# Mutating an antibody Fv against an Acinetobacter SMI1/KNR4 protein

The target was an SMI1/KNR4 family protein from Acinetobacter. Its site was largely helical, with adjoining loops, and mixed charged, polar and hydrophobic side chains.

Target sequence: MLNNMTFFVNDFIEVTEKNNIHFYTLSQEESRHIFSELFDKFFSNKLSVEKPLEIPLWQFLNKENSIGVHLPNSAGYRELFLNQLPNIKNVYFLFDLDFSNKILKFNCLTDLIIVLEDSYNFNFYIFDESFNFLLSWNKDETLFGSGDAKEFVLKIKESWNS

Starting Fv: VH: QVQLVQSGAEVKKPGASVKVSCKGSGYTFRRNPMHWVRQAPGQRLEWIGEIFPKDGYIYYNQKFKGRVTLTVDISASTAYMELSSLRSEDTAVYYCARAWRVGGGLYVIDVWGQGTLVTVSS VL: DVVMTQSPLSLPVTPGEPASISCRSSQSVTLLGTLTFLNWYLQKPGQSPQLLIYGASNRFSGVPDRFSGSGSGTDFTLKISRVEAEDVGVYYCMQYFKVPHTFGQGTKVEIK

In silico complex, binder last:
């Protein structure tokens, strides 16, 4: 079970409170189910809920179901790109597992973007409750799209390199 | 009101270093990138780099990498640019400029400091 | 580096007449066909630059509506519908899509 809160997780929570943004923290039982679905859908079969969790998760993305683009620019670019998505409701947010293995549920993507704008840079993962997409960000400024997010990231990659 | 107030003019000899300060007020310093831009006499504006105070991310124009260092003091709402191994062609007005997020998450340079003249001569 | 090329470099104008300044980038500075990373600045004599237009076409707060910007991709235009004496100075375009961010050469607008 989670027993550690890092400085970055604590700061993230403080930013939600400052902006009056609410989220639900999934129970251990809920999280186990979500991790199982998440790993099966978007990650290599090397990951499982029955093994020690691996970090960073983005290194274990299913390569055939994922596209990445390296965006070496100011810290604002991740939020800029996320703002190009529709305001998807009921989004899940996950830190990298050395930070926290708690899954957070936000009412909508826009709320999550507001929090990310004031937060430090770290690895994170955003997905929907139907597991249609996964967006992964690594702190070295690479955006990955998996599932339905592949087309979104491909469009960014093509426009960035044109 | 948003203000950027820079340190005063400097006269330096070749080979020396200069450190220009830029104090921001009237906005949340931590949340907004600070850019540095210079303008040599009769020349175009030239981007030096940017620093994002909240996590210390820095981007340098490759032209200056190795000679320029950007830093911040968040508690003092102050950014610094240090340029080392000065040459006569570094004679310029040095500006700090903050970026602000406008609609859609786009960051734009909107407010500039008054400029700091750095003169490099024998 | 993205090279920004302005035309003309010198633009003498008669007050009350229109003015037009061109800026071309060596590569596209428009993302996803909709987001353009192009600003226009005016540097009046003895002053710091001031923002006029951001995102190619958006007038910054407090900028008179005689200023307008247009363009996408690689070709951009700043127009002043009726030049006033206070519009004198050097106009710069700037791209901020790629690092390093780069400026055009400047267009010096002056009253003839």

H: and L: mark the antibody's heavy and light chains, each numbered sequentially, and unprefixed residues belong to the target. All structures and binding effects were computed rather than measured.

## L:Leu35 to Thr and L:Lys98 to Tyr

With L:Leu35 changed to Thr and L:Lys98 to Tyr, the complex was predicted to form far less readily than with the starting Fv. L:Leu35 in CDR-L1 had rested against Gln84, while L:Lys98 in CDR-L3 had touched Trp160 and hydrogen-bonded to its backbone. The candidate gave no reliable pose, and neither mutation could be blamed separately.

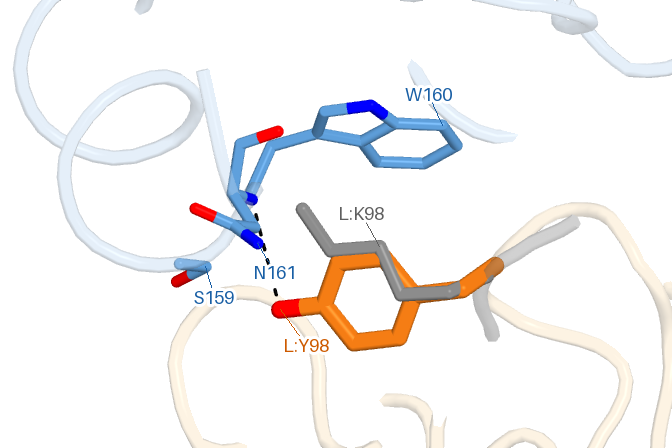
L:Lys98 to Tyr near Ser159, Trp160 and Asn161, with the old side chain gray, the new one orange and target residues blue. The close-ups each come from a single predicted structure, whose polar contacts are dashed; the text counts only contacts that most of the models share.

## L:Phe97 to Leu

Modelling L:Phe97 to Leu suggested much poorer binding. This CDR-L3 residue had laid its ring against Trp160, its backbone hydrogen-bonding to Asn73 and Tyr77. Leucine is smaller and lacks a flat face, but without a dependable pose the cause stayed unclear.

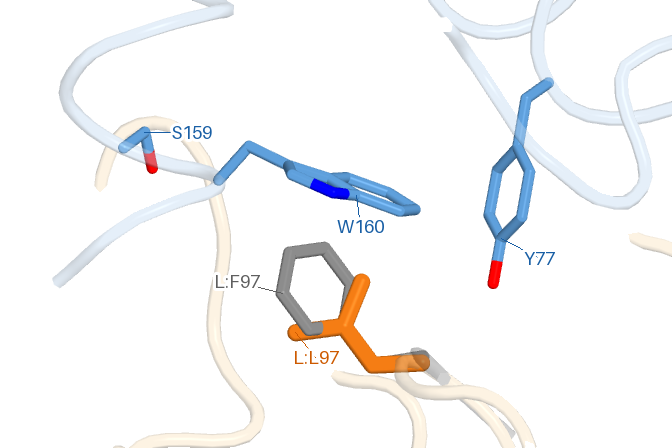
L:Phe97 to Leu beside Tyr77, Ser159 and Trp160.

## L:Leu31 to Ile

Against the working design, still the starting Fv, L:Leu31 to Ile was computed to bind far more weakly. The CDR-L1 leucine had nestled against Phe81 and Ser159. Isoleucine is similarly hydrophobic but branches nearer the backbone, so shape may have mattered, though no trustworthy pose confirmed this.

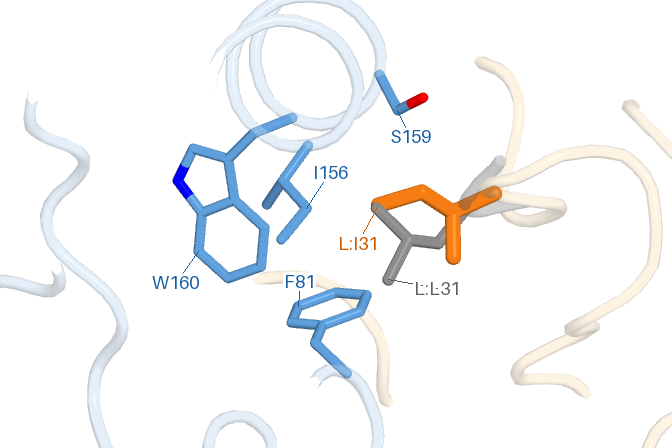
L:Leu31 to Ile among Phe81, Ile156, Ser159 and Trp160.

## H:Glu50 to Leu

For the candidate carrying H:Glu50 to Leu, predicted association was strongly disfavored. The CDR-H2 glutamate had sat against Ser74, a polar neighbor that leucine may have suited poorly. The candidate could not be placed with confidence, and the starting Fv was kept.

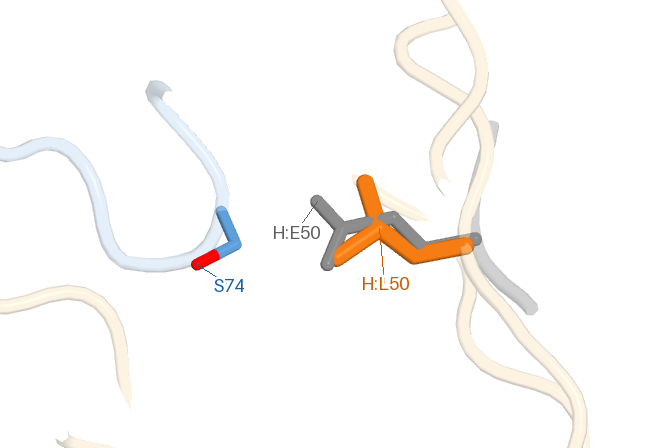
H:Glu50 to Leu next to Ser74.

## H:Gly104 to Arg

The H:Gly104 to Arg variant looked like a far better binder in the prediction and became the working design. Glycine at this CDR-H3 position had only grazed Leu80 and Asn83. Arginine lay along Asn83, Ile113 and Ile114 and formed a salt bridge with Glu117. Its long aliphatic stem and charged tip apparently suited a hydrophobic patch bordered by an acid.

Elsewhere, the H:Gly105 backbone gained a hydrogen bond to Glu117 and H:Glu50 gained one to the Ala75 backbone, while H:Tyr57 let go of Asn121.

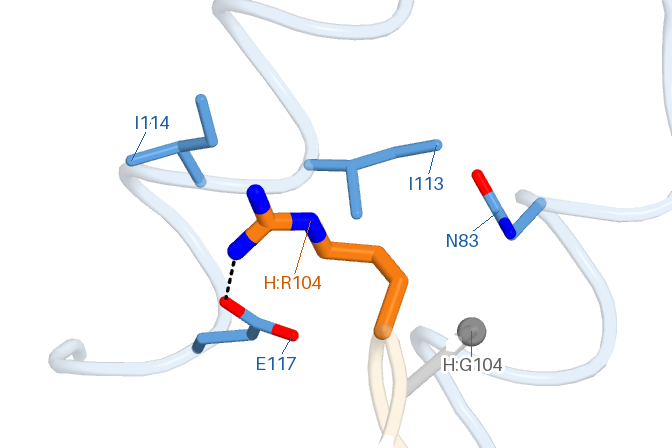
H:Gly104 to Arg with Asn83, Ile113, Ile114 and Glu117, the old binder laid onto the new pose.

## L:Phe97 to Tyr

With L:Phe97 changed to Tyr, the complex was expected to form less readily than with the new working design. Tyrosine kept the Trp160 contact and added hydrogen bonds to the Ser159 backbone and, through its own backbone, to Tyr77. H:Glu50 lost its packing against Ser74, but the contacts did not clearly explain the decline.

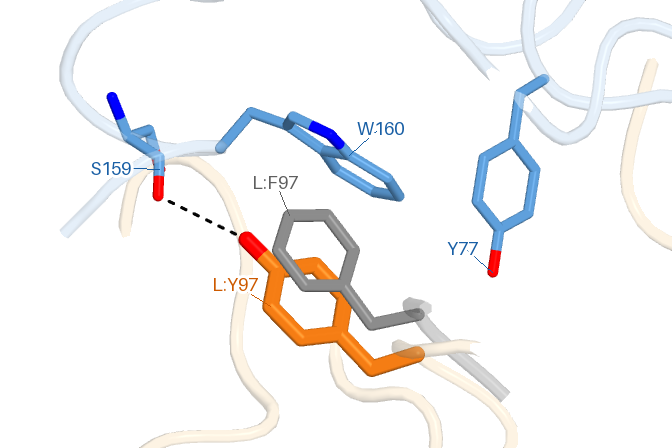
L:Phe97 to Tyr beside Tyr77, Ser159 and Trp160.

## H:Gly105 to Leu

Modelling H:Gly105 to Leu suggested much poorer binding. Leucine reached Leu80, but the backbone hydrogen bond to Glu117 disappeared, and neighboring H:Arg104 came away from Asn83 and Ile114. The added bulk probably displaced CDR-H3, at a cost that new hydrogen bonds from CDR-H1 did not repay.

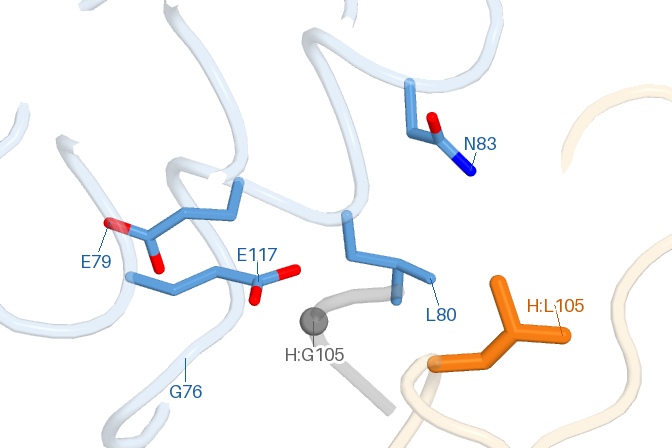
H:Gly105 to Leu near Glu79, Leu80, Asn83 and Glu117.

## H:Arg104 to Gly and L:Leu35 to Asn

Against the working design, H:Arg104 to Gly with L:Leu35 to Asn was far weaker in predicted binding. Glycine offered a backbone hydrogen bond to Asn83 in place of arginine's packing and salt bridge. L:Asn35 hydrogen-bonded to Gln84, where leucine had packed against both Leu80 and Gln84. The reversion probably contributed, given the earlier single mutation, but the asparagine's share was unresolved.

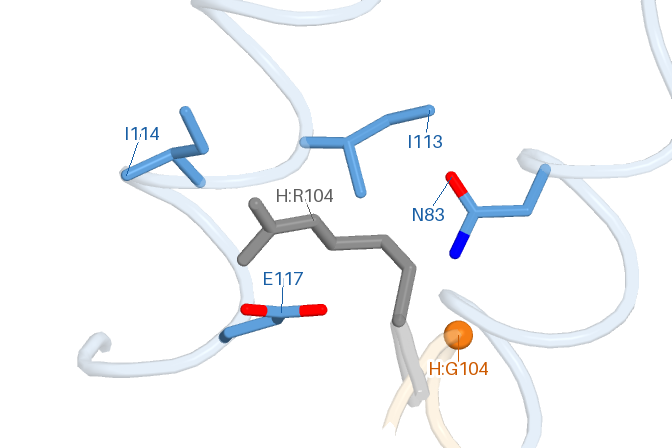
H:Arg104 to Gly with Asn83, Ile113, Ile114 and Glu117.

## L:Leu32 to Asn and L:Phe37 to Val

For the candidate carrying L:Leu32 to Asn and L:Phe37 to Val, computed association was strongly disfavored. L:Leu32 had fitted against Gln84, Lys155 and Ile156, with a backbone hydrogen bond to Ser159, whereas asparagine only hydrogen-bonded to Gln84. L:Phe37 had covered Tyr77 and Leu80, but the shorter valine made no lasting contact. Both mutations removed CDR-L1 packing, so either could have been responsible.

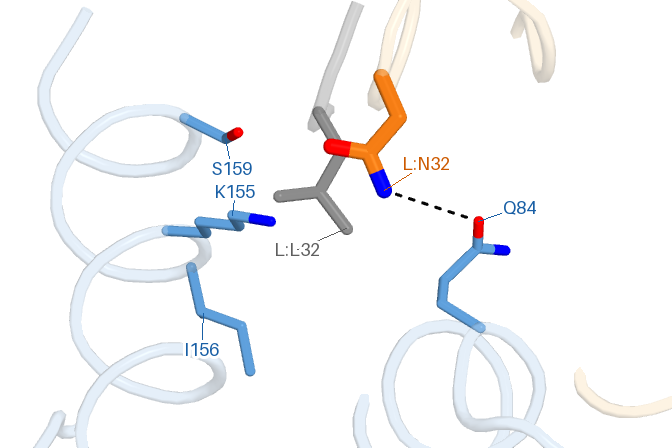
L:Leu32 to Asn among Gln84, Lys155, Ile156 and Ser159.

## H:Arg104 to Trp

As modelled, the H:Arg104 to Trp variant looked like a far worse binder. Tryptophan engaged Asn83 but gave up Ile113, Ile114 and the Glu117 salt bridge, and H:Gly105 lost its hydrogen bond. A broad, rigid ring seemed a poor substitute for a flexible cation.

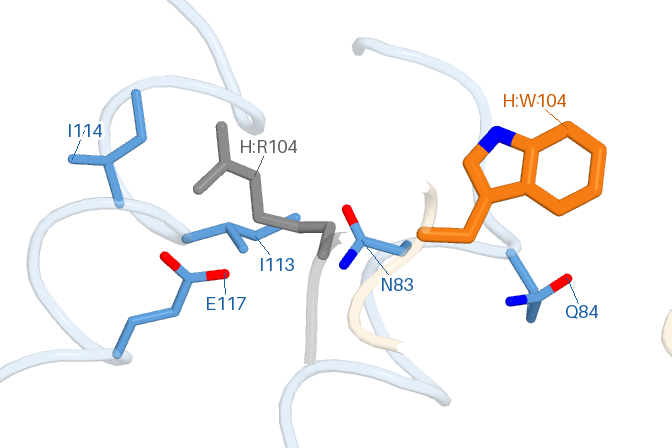
H:Arg104 to Trp near Asn83, Gln84, Ile113, Ile114 and Glu117.

## H:Arg104 to Asp and H:Gly105 to Ser

With H:Arg104 changed to Asp and H:Gly105 to Ser, the complex was predicted to form far less readily. Both original residues had engaged Glu117. Aspartate might have repelled that acid and serine might have restricted the loop, but no reliable pose emerged to support either idea.

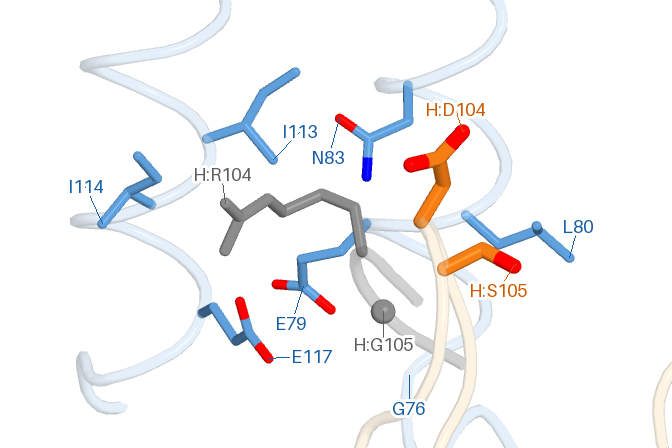
H:Arg104 to Asp and H:Gly105 to Ser near Glu79, Asn83, Ile113, Ile114 and Glu117.

## H:Arg104 to Tyr

Modelling H:Arg104 to Tyr suggested poorer binding. Tyrosine preserved the packing against Asn83, Ile113 and Ile114 but could not form the salt bridge, although H:Tyr107 picked up a hydrogen bond to Glu117. The decline was milder than with tryptophan, implying that packing and charge both counted. Arginine stayed.

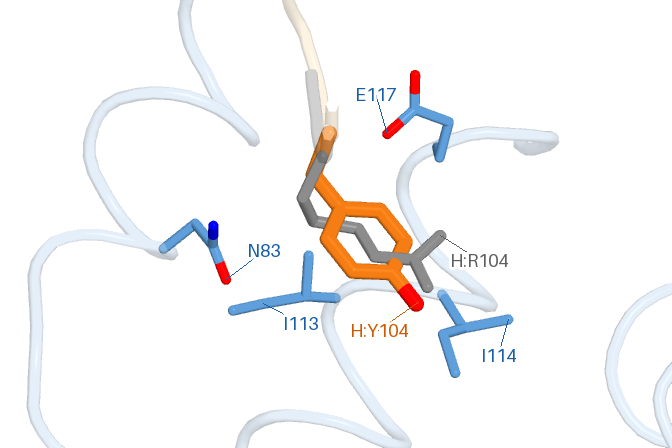
H:Arg104 to Tyr with Asn83, Ile113, Ile114 and Glu117.

## H:Asp55 to Lys and L:Phe97 to Leu

Against the working design, H:Asp55 to Lys with L:Phe97 to Leu was predicted to bind more strongly, and both mutations were carried forward. The CDR-H2 aspartate had leaned on Tyr120. Lysine instead formed a salt bridge with Glu79 and hydrogen-bonded to the backbones of Leu116, Glu117 and Ser119, despite lying near the like-charged Arg78. H:Lys54 gained a salt bridge with Asp11, while H:Glu50 lost Ser74. L:Leu97 kept the Trp160 contact.

The lysine plausibly suited these oxygen-rich surroundings, but it was never tested alone. The leucine had fared badly in the starting Fv, so its effect may have depended on context.

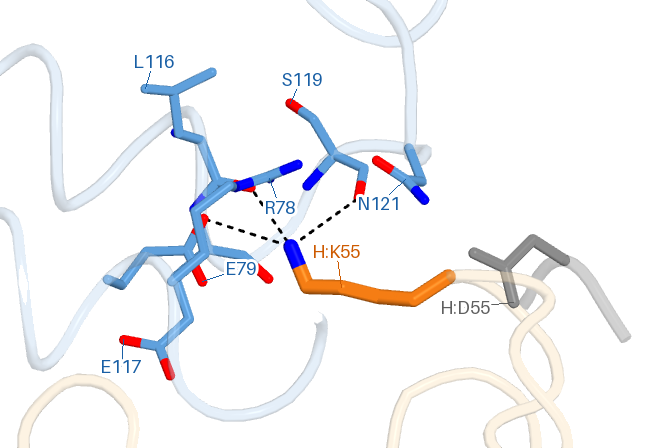
H:Asp55 to Lys near Arg78, Glu79, Leu116, Glu117 and Ser119, the old binder laid onto the new pose.

## L:Gln27 to Thr

For the candidate carrying L:Gln27 to Thr, predicted association was about on par with the working design. The CDR-L1 glutamine had merely brushed Ser162, and threonine made no persistent contact, consistent with a peripheral position. The mutation was not kept.

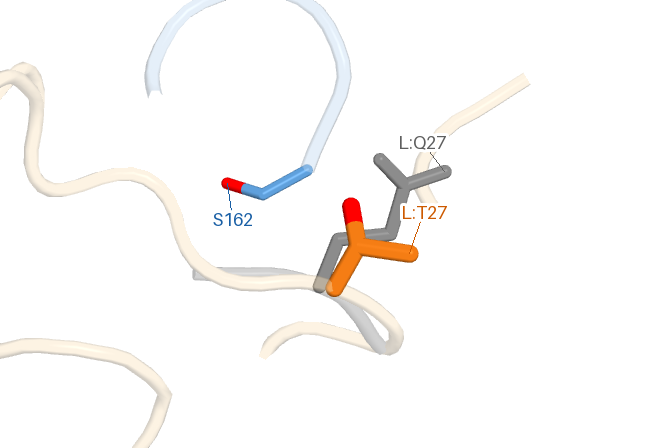
L:Gln27 to Thr beside Ser162.

## H:Arg101 to Tyr and L:Leu32 to Asn

The variant combining H:Arg101 to Tyr with L:Leu32 to Asn looked like a far worse binder in the prediction. H:Arg101 in CDR-H3 had formed salt bridges with Glu117 and Asp118, and L:Leu32 had lain against Gln84, Lys155, Ile156 and Ser159. Losing either the charge or the hydrophobic side chain could have hurt, but the pose was too uncertain to interpret.

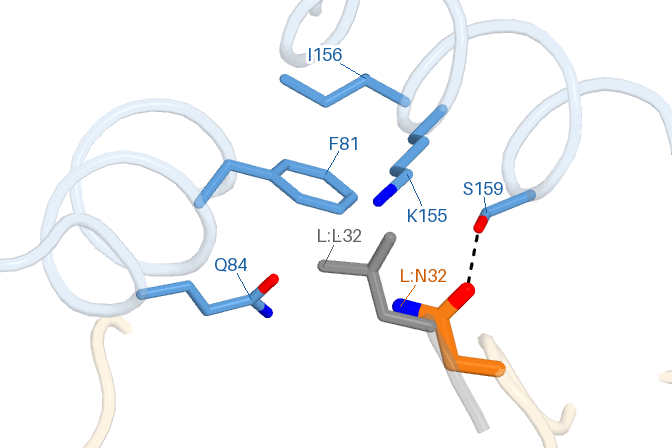
L:Leu32 to Asn among Phe81, Gln84, Lys155, Ile156 and Ser159.

## The final design

The best design carried H:Asp55 to Lys, H:Gly104 to Arg and L:Phe97 to Leu. It was predicted to bind far better than the starting Fv, with a confidently modelled interface.

Final Fv: VH: QVQLVQSGAEVKKPGASVKVSCKGSGYTFRRNPMHWVRQAPGQRLEWIGEIFPKKGYIYYNQKFKGRVTLTVDISASTAYMELSSLRSEDTAVYYCARAWRVGRGLYVIDVWGQGTLVTVSS VL: DVVMTQSPLSLPVTPGEPASISCRSSQSVTLLGTLTFLNWYLQKPGQSPQLLIYGASNRFSGVPDRFSGSGSGTDFTLKISRVEAEDVGVYYCMQYLKVPHTFGQGTKVEIK

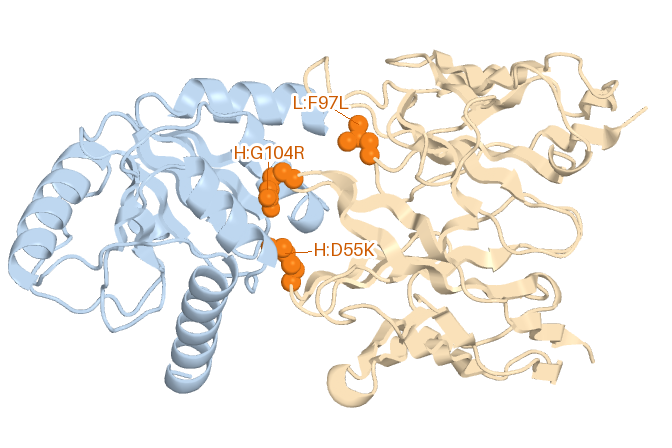
The final complex, with the target pale blue, the binder pale orange and side chains that differ from the start as orange spheres.

## What the target wanted

The predictions favored long, positively charged heavy-chain side chains facing Glu79, Glu117 and Asp118. The clearest case was H:Arg104, which combined a salt bridge with packing against Ile113 and Ile114. H:Lys55 and H:Arg101 fitted that pattern, though they were changed only alongside other mutations. Glycine was preferred at H:105, where its backbone reached Glu117.

On the light chain, the predictions favored retaining hydrophobic L:Leu31, L:Leu32, L:Leu35 and L:Phe37 against Tyr77, Leu80, Phe81 and Ile156, although only L:Leu31 was tested alone. L:97 covered Trp160, with leucine accepted only alongside the heavy-chain changes.

They argued against giving up the charge at H:104, adding bulk at H:105, putting leucine at H:50, and shrinking or reshaping the CDR-L1 hydrophobic residues. Extra hydrogen bonds, as with L:Tyr97, did not guarantee better predicted binding.